Student: The target is a putative pre-16S rRNA nuclease from Actinomycetota: MTRALGVDLGSKRIGLAVSDRSGTIASPLSVLARSKSRRHDLAEIARIARDEEAEVIVVGLPLSMNGEHGAAAKAAVKEADRLATVVDVPVEMHDERLTTVTADRSMIEADMRAPERRKVVDKVAAAIMLQAWLDSRRARGAS

The starting nanobody is: QVQLVESGGGLVQPGRSLRLSCAASGYISSDSRMAWYRQAPGKQRELVASISSSKVTFYADSVKGRFTISRDNGKNTVYLQMNSLKPEDTAVYYCNVEYGNYWGQGTQVTVSS

Predicted structure:
């Protein structure tokens, strides 16, 4: 059983998702607007992880399409390292290359306005990323 | 200079476990990432897992849930616990320190009945 919190570290917003207690299904949770304080943003993630009783935090790794660590990926790694210092559960990263495209495609069919689409995309992207992580563990390991 | 020495490879049957170790000699920056890569015959080297000094991890999808990376910052040593091994895991496994791009000599892992 793995209760997991998924975190999509965007430049303007942070998308959050959570798994069920069995670690089978990921669902969108919320979106945090970036504040002026990175410390405050990380503390909010830590509080939510505690409130949701997460046993692991999964952070999206925005690799470039060729798999290299670009500026966004390097920044995400740094922020995940800082998050690891303020939480008491493991922090793991997961390749995000396909999840944002899938979420954006879903929003096109929903015919949503751009501001609403961006909020939905952020937390849906976090849920899709977390779902991929859950599925990858189940398909590759003895879970 | 940093020298990396891998150990723990071998021949095992499918479904069994191995634990790889890599000890670094010399200075390693406190913010360096350590990683395991592997290369099977005729294939390109691929990242298997990495870990930061703050213990933030990454795993390739092919090993997620079966392999666990860990590190002992006091010993400058990184470990790879490989459970539920499959023939597809057969490869030479290389230790890497990201800063300075240091590599070990590799250790062979063979999974065969």
């Amino acid at each position: 059983m793995t209760r997991a919190l998924g975190v999509d570290l965007g430049s303007k917003r942070i998308g959050l998702a959570v798994s069920d207690r069995s670690g089978t299904i990921a669902s969108p949770l919320s979106v945090l607007a970036r504040s002026k304080s990175r410390r405050h943003d990380l503390a909010e993630i830590a509080r939510i992880a505690r409130d949701e009783e997460a046993e692991v935090i999964v952070v999206g790794l925005p690799l470039s399409m060729n798999g290299e660590h670009g500026a966004a990926a390097k920044a995400a790694v740094k922020e995940a390292d800082r998050l690891a210092t303020v939480v008491d559960v493991p922090v793991e990263m997961h390749d995000e290359r396909l999840t944002t495209v899938t979420a954006d495609r879903s929003m096109i069919e929903a015919d949503m306005r751009a501001p609403e689409r961006r909020k939905v995309v952020d937390k849906v992207a976090a849920a899709i990323m977390l779902q991929a992580w859950l599925d990858s563990r189940r398909a590759r390991g003895a879970s | 200079q940093v020298q990396l020495v891998e150990s723990g490879g071998g021949l095992v049957q499918p479904g069994r476990s191995l634990r790889l170790s890599c000890a670094a000699s010399g200075y390693i920056s406190s913010d360096s990432r350590m990683a395991w890569y592997r290369q099977a015959p005729g294939k390109q080297r691929e990242l298997v897992a990495s870990i930061s000094s703050s213990k933030v991890t990454f795993y390739a999808d092919s090993v997620k849930g079966r392999f666990t990376i860990s590190r002992d910052n006091g010993k400058n040593t990184v470990y790879l616990q490989m459970n539920s091994l499959k023939p597809e895991d057969t490869a030479v496994y290389y230790c890497n320190v990201e800063y300075g791009n240091y590599w070990g000599q590799g250790t062979q892992v063979t999974v065969s009945s």

Tutor: The structures and changes in binding we discuss are all computed, and none is measured.

Student: Numbering sequentially along each chain, what does T57K in the nanobody's CDR2 do?

Tutor: The mutant is predicted to bind worse. Thr57 forms backbone hydrogen bonds with the target's strand residues Val91 and Met93, whereas the lysine version has no reliable placement. A long, charged side chain may disturb that pairing. The starting design remains the running best.

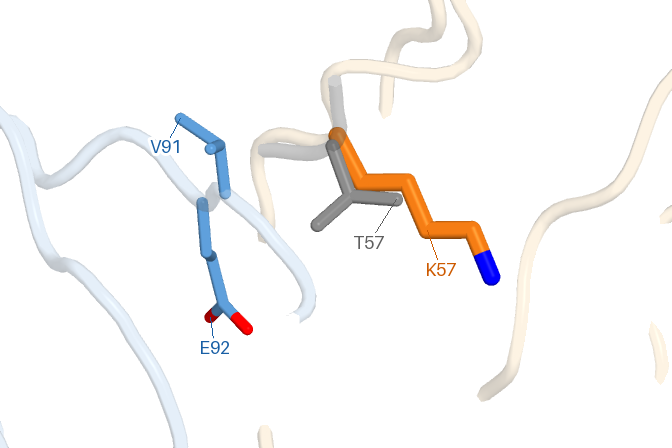
T57K beside target Val91 and Glu92, with the old side chain gray, the new one orange and target residues blue. In every panel, a dashed line is a polar contact in that particular model; the text goes by what most predictions agree on, which may be fewer bonds.

Student: And S54H, in the same loop?

Tutor: Predicted binding is stronger. Ser54 rests against the target's Asp81, while histidine reaches Thr85, a turn further along that helix. Its larger ring probably covers surface that serine cannot. This becomes the running best.

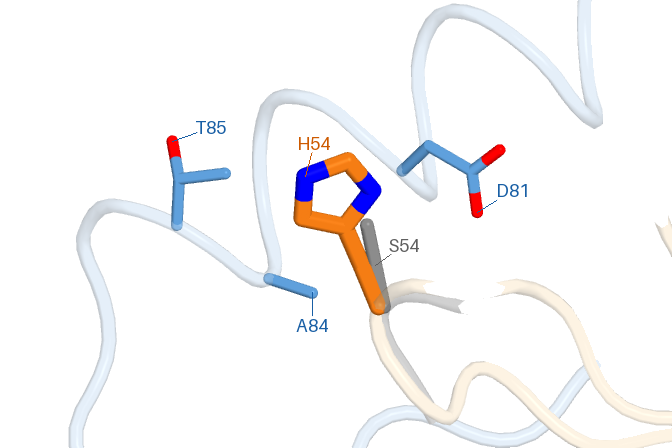
S54H with target Asp81, Ala84 and Thr85.

Student: What about S53L next door?

Tutor: It comes out ahead in the prediction and is kept. Ser53 has no consistent target contact, and leucine only grazes Asp81, so the gain may be indirect. The binder's Ser52 now packs against Asp81, His54 adds a backbone hydrogen bond to it, and Asp31 forms a salt bridge with target Lys78, although binder Lys64 loses contact with target Arg137. Leucine perhaps settles the loop against the helix.

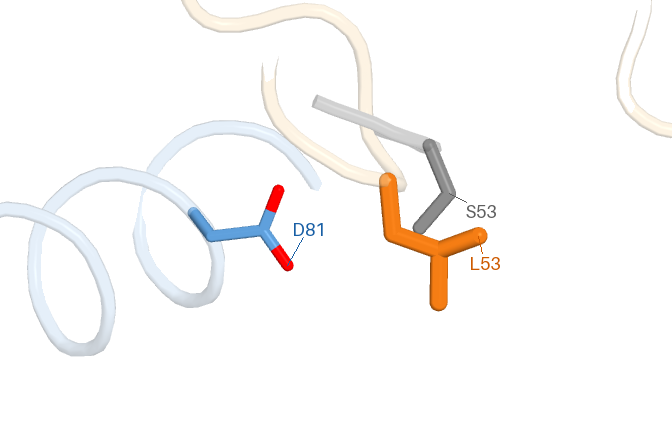
S53L with target Asp81.

Student: How does Y99S in CDR3 fare?

Tutor: Predicted binding is weaker, so tyrosine stays. Its ring lies against the target's His69 and Lys74, and serine, presumably too short, holds neither. The contacts gained with Leu53 also disappear, and new packing of binder Lys64 against target Trp133 and Arg137 does not make up the loss.

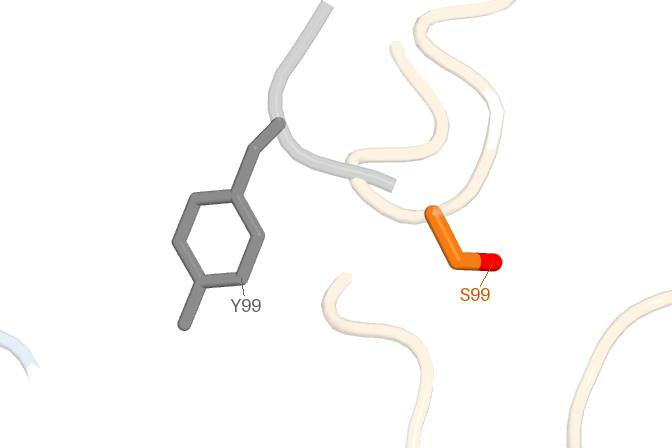
Y99S, with the old binder laid onto the new pose and no target residue near enough to draw.

Student: Back in CDR2, what happens with V56I?

Tutor: It falls far behind in the prediction. Val56 nestles between the target's helix, at Ala80, and its strand, at Val91 and Met93. Isoleucine adds just one carbon, yet the complex cannot be modelled with confidence. I infer a snug space with little room to spare, and valine stays.

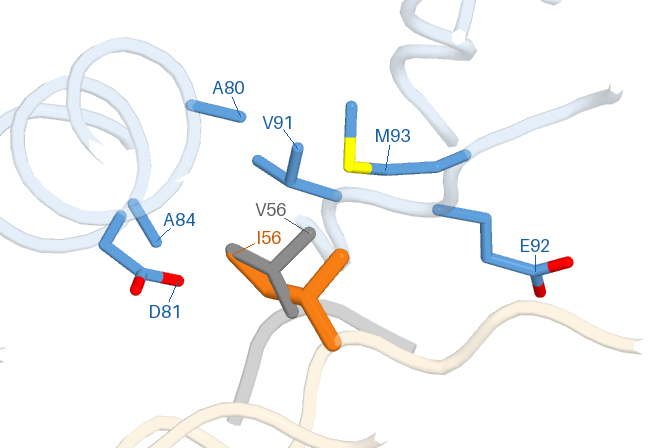
V56I among target Ala80, Asp81, Ala84, Val91, Glu92 and Met93.

Student: And T57S together with E98D in CDR3?

Tutor: The pair is predicted to bind much worse and is dropped. Beforehand, Thr57 pairs with the target's strand and Glu98 has no stable target contact; afterwards, the pose is uncertain. The contacts do not explain this, and we cannot assign it to either substitution.

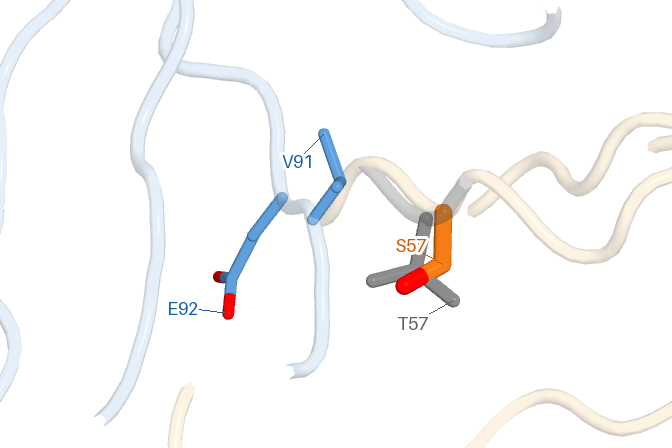
T57S near target Val91 and Glu92, with the mutant laid onto the earlier design's pose.

Student: What does F58N do in CDR2?

Tutor: Predicted binding is far weaker. Phe58 spreads across the target's Leu61, Met93, His94 and Asp95, while asparagine yields no trustworthy pose. A small polar amide probably cannot replace a broad hydrophobic ring on those strands. Phenylalanine is retained.

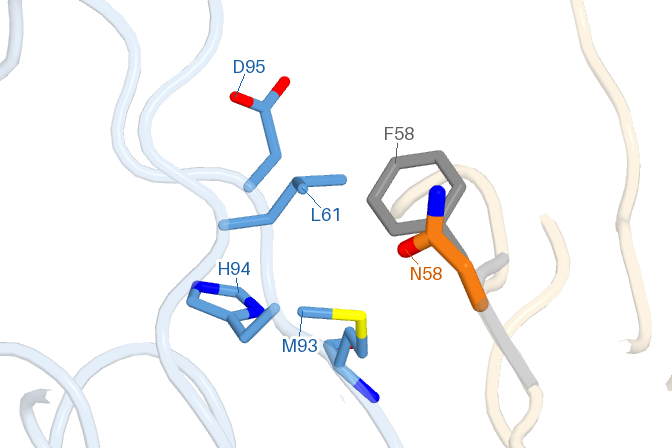
F58N with target Leu61, Met93, His94 and Asp95.

Student: How about Y99H?

Tutor: This mutant is predicted to bind much worse. Like serine, histidine fails to maintain tyrosine's packing on target His69 and Lys74, and again the Lys78 salt bridge and some CDR2 contacts with Asp81 go. A ring alone seems insufficient; tyrosine's size may matter, and it stays.

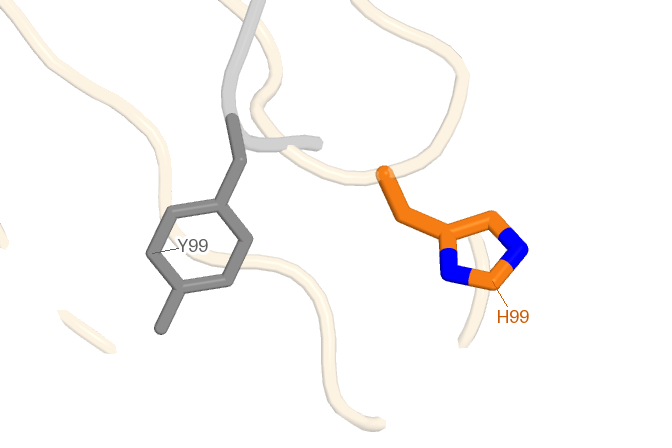
Y99H, with the old binder laid onto the new pose and no target residue within drawing range.

Student: And L53N?

Tutor: It comes out well behind in the prediction. Leucine's light touch on target Asp81 vanishes, along with the supporting contacts it brought from the binder's Asp31, Ser52 and His54. Since serine also trails leucine here, a hydrophobic side chain may help shape the loop. We keep Leu53.

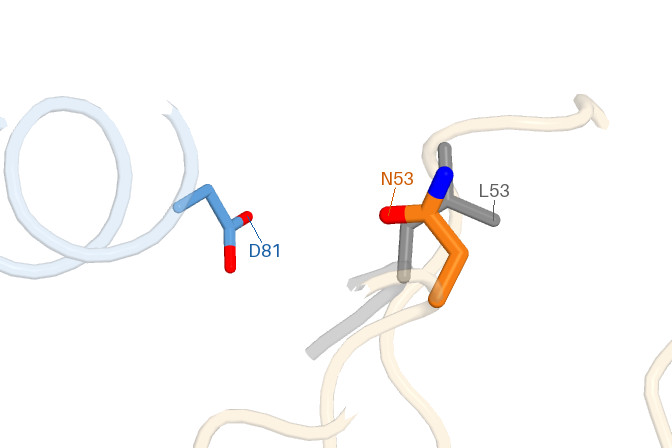
L53N with target Asp81.

Student: What comes of S52Y, also in CDR2?

Tutor: Predicted binding is much weaker, and the running best stands. Ser52 sits against target Asp81 and hydrogen-bonds to it. With tyrosine, no dependable pose emerges. Its hydroxyl is on the end of a bulky ring, probably out of position to serve the same carboxylate.

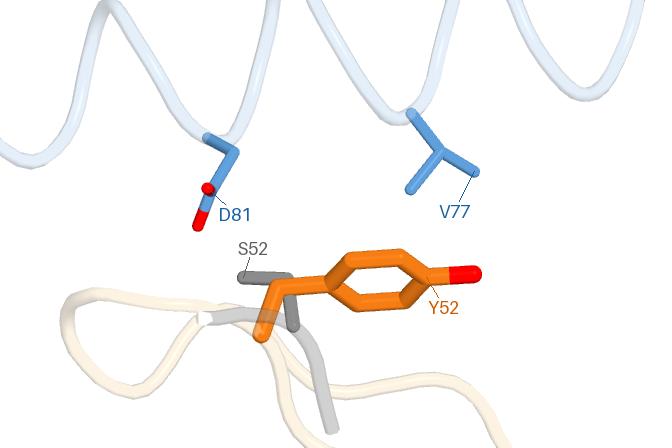
S52Y with target Val77 and Asp81.

Student: What if R33L in CDR1 is combined with S52V?

Tutor: Together they are predicted to bind far worse, and the pair is discarded. Leu33 packs against target His69, which arginine only brushes, and binder Leu47 gains contacts with target Leu63 and His69. Val52 touches Val77 and Asp81 but lacks serine's hydrogen bond. Binder Thr57 also loses its bond to Val91, and Tyr99 leaves His69 and Lys74. The missing hydroxyl is a plausible cause, though this mutant cannot separate the substitutions.

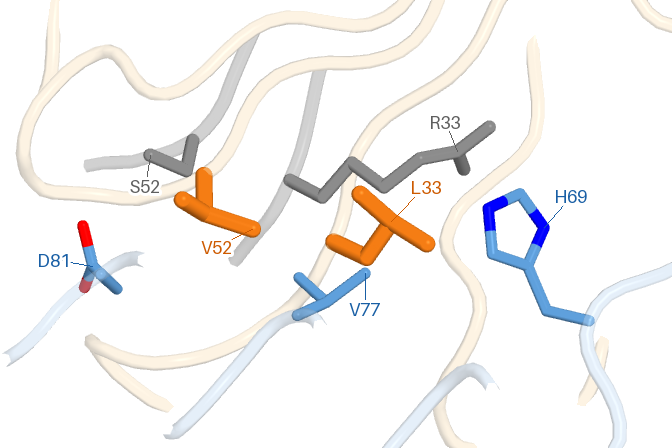
R33L and S52V with target His69, Val77 and Asp81.

Student: And Y59L, at the end of CDR2?

Tutor: Predicted binding is essentially unchanged. Tyr59 only skims target Glu92 and leucine makes no lasting contact, so this side chain seems to contribute little. The running best keeps tyrosine.

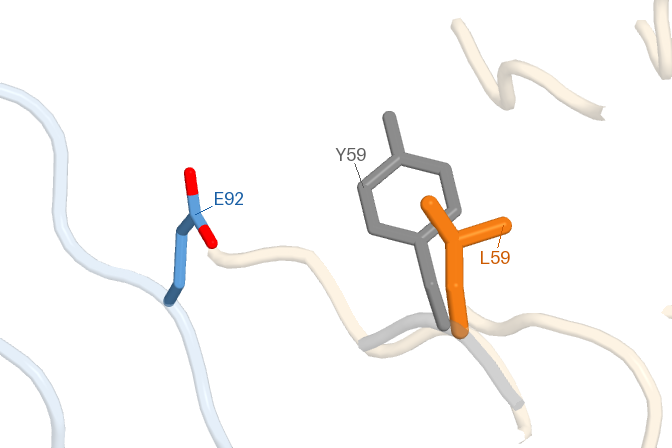
Y59L with target Glu92.

Student: How does S52G do alongside Y59F?

Tutor: The mutant lands far behind in the prediction and is set aside. Phe59 skims target Glu92 just as tyrosine does. Gly52, however, loses serine's hydrogen bond and hardly meets Asp81; binder His54 loses its hydrogen bonds there too, and Tyr99 slips off target His69. Given the tolerance for leucine at 59, glycine is the likelier cause, though it is not tested alone.

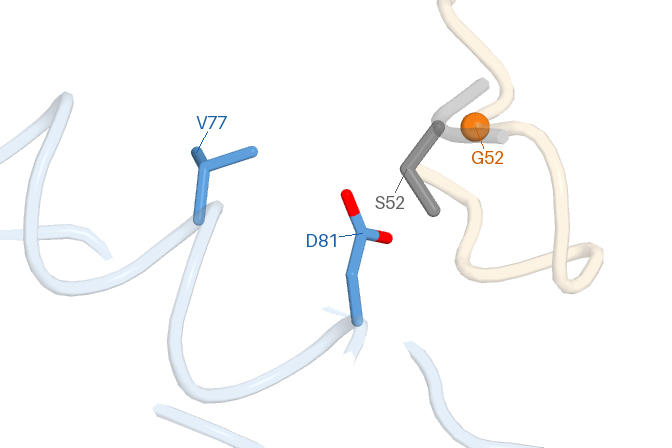
S52G with target Val77 and Asp81.

Student: What about R33L with T57S?

Tutor: Predicted binding is much stronger, making this the running best. Leu33 packs on target His69 where arginine makes only glancing contact. Ser57 preserves the backbone bonds to Val91 and Met93, and binder Lys64 gains a backbone hydrogen bond to target Arg140. Leucine may suit the histidine ring better than a charged arginine does, but neither substitution can take sole credit. Both appear in earlier pairs that fall behind, which suggests that their partners there, S52V and E98D, are costly, or that context matters.

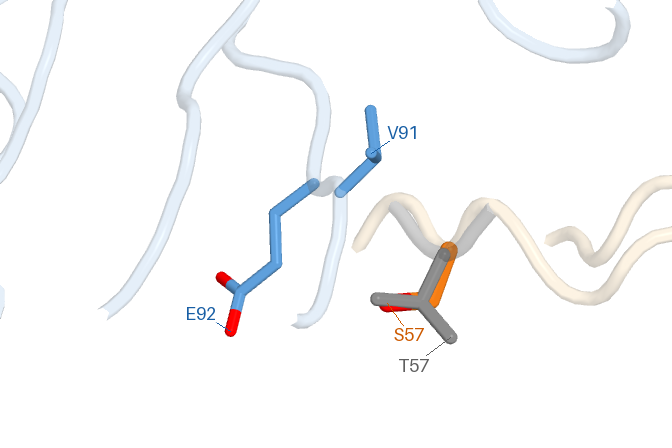
T57S with target Val91 and Glu92.

Student: And L53S with H54S?

Tutor: Restoring both serines is predicted to bind worse, so it is not adopted. In the running best, Leu53 has a backbone hydrogen bond to target Asp81, which fades to a faint contact with serine. Ser54 keeps histidine's hydrogen bonds to Asp81 but no longer reaches Thr85. Both losses fit the earlier gains from the single substitutions.

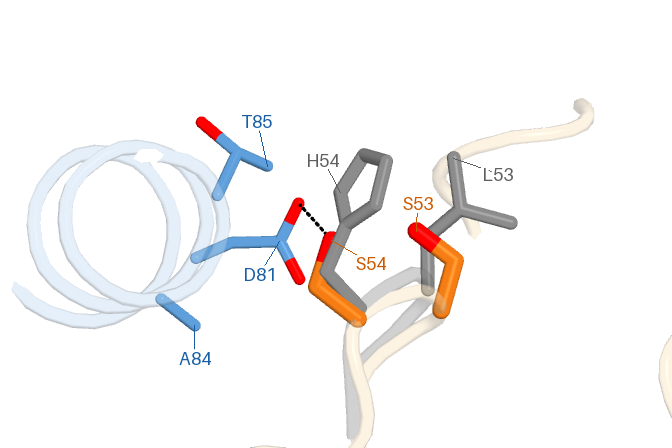
L53S and H54S with target Asp81, Ala84 and Thr85.

Student: Which design is best overall?

Tutor: The one carrying R33L, S53L, S54H and T57S. It is predicted to bind far better than the start, with a confidently modelled interface: QVQLVESGGGLVQPGRSLRLSCAASGYISSDSLMAWYRQAPGKQRELVASISLHKVSFYADSVKGRFTISRDNGKNTVYLQMNSLKPEDTAVYYCNVEYGNYWGQGTQVTVSS

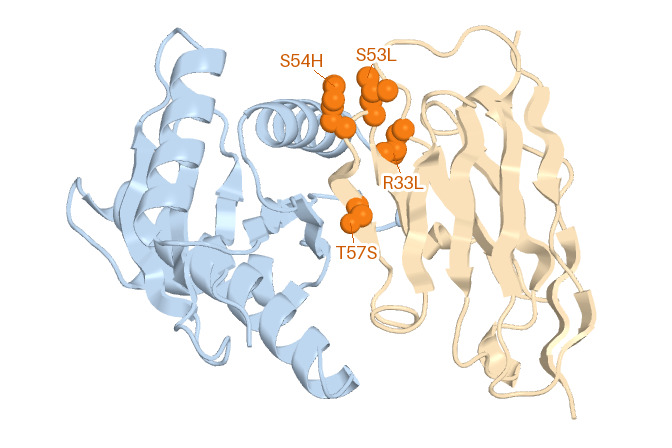
The whole final complex, with the target pale blue, the binder pale orange and side chains that differ from the start as orange spheres.

Student: So what does this target want from a binder?

Tutor: The predictions favor a CDR2 that grips both helix and strand. At the helix, that means serine at 52 to hydrogen-bond with target Asp81, leucine at 53, apparently supporting the loop, and histidine at 54 to reach Thr85. At the strand, they favor compact valine at 56, a small residue at 57 whose backbone pairs with Val91 and Met93, and phenylalanine at 58 across Leu61 and Met93 to Asp95.

Around that core, the binder's Tyr99 covers target His69 and Lys74, and Leu33, favored together with Ser57, also meets His69. Framework Asp61 and Lys64 bond to target Arg140, while position 59 seems permissive. The predictions argue against replacing Ser52, enlarging Val56, putting lysine at 57, or placing smaller polar residues at 53, 58 or 99.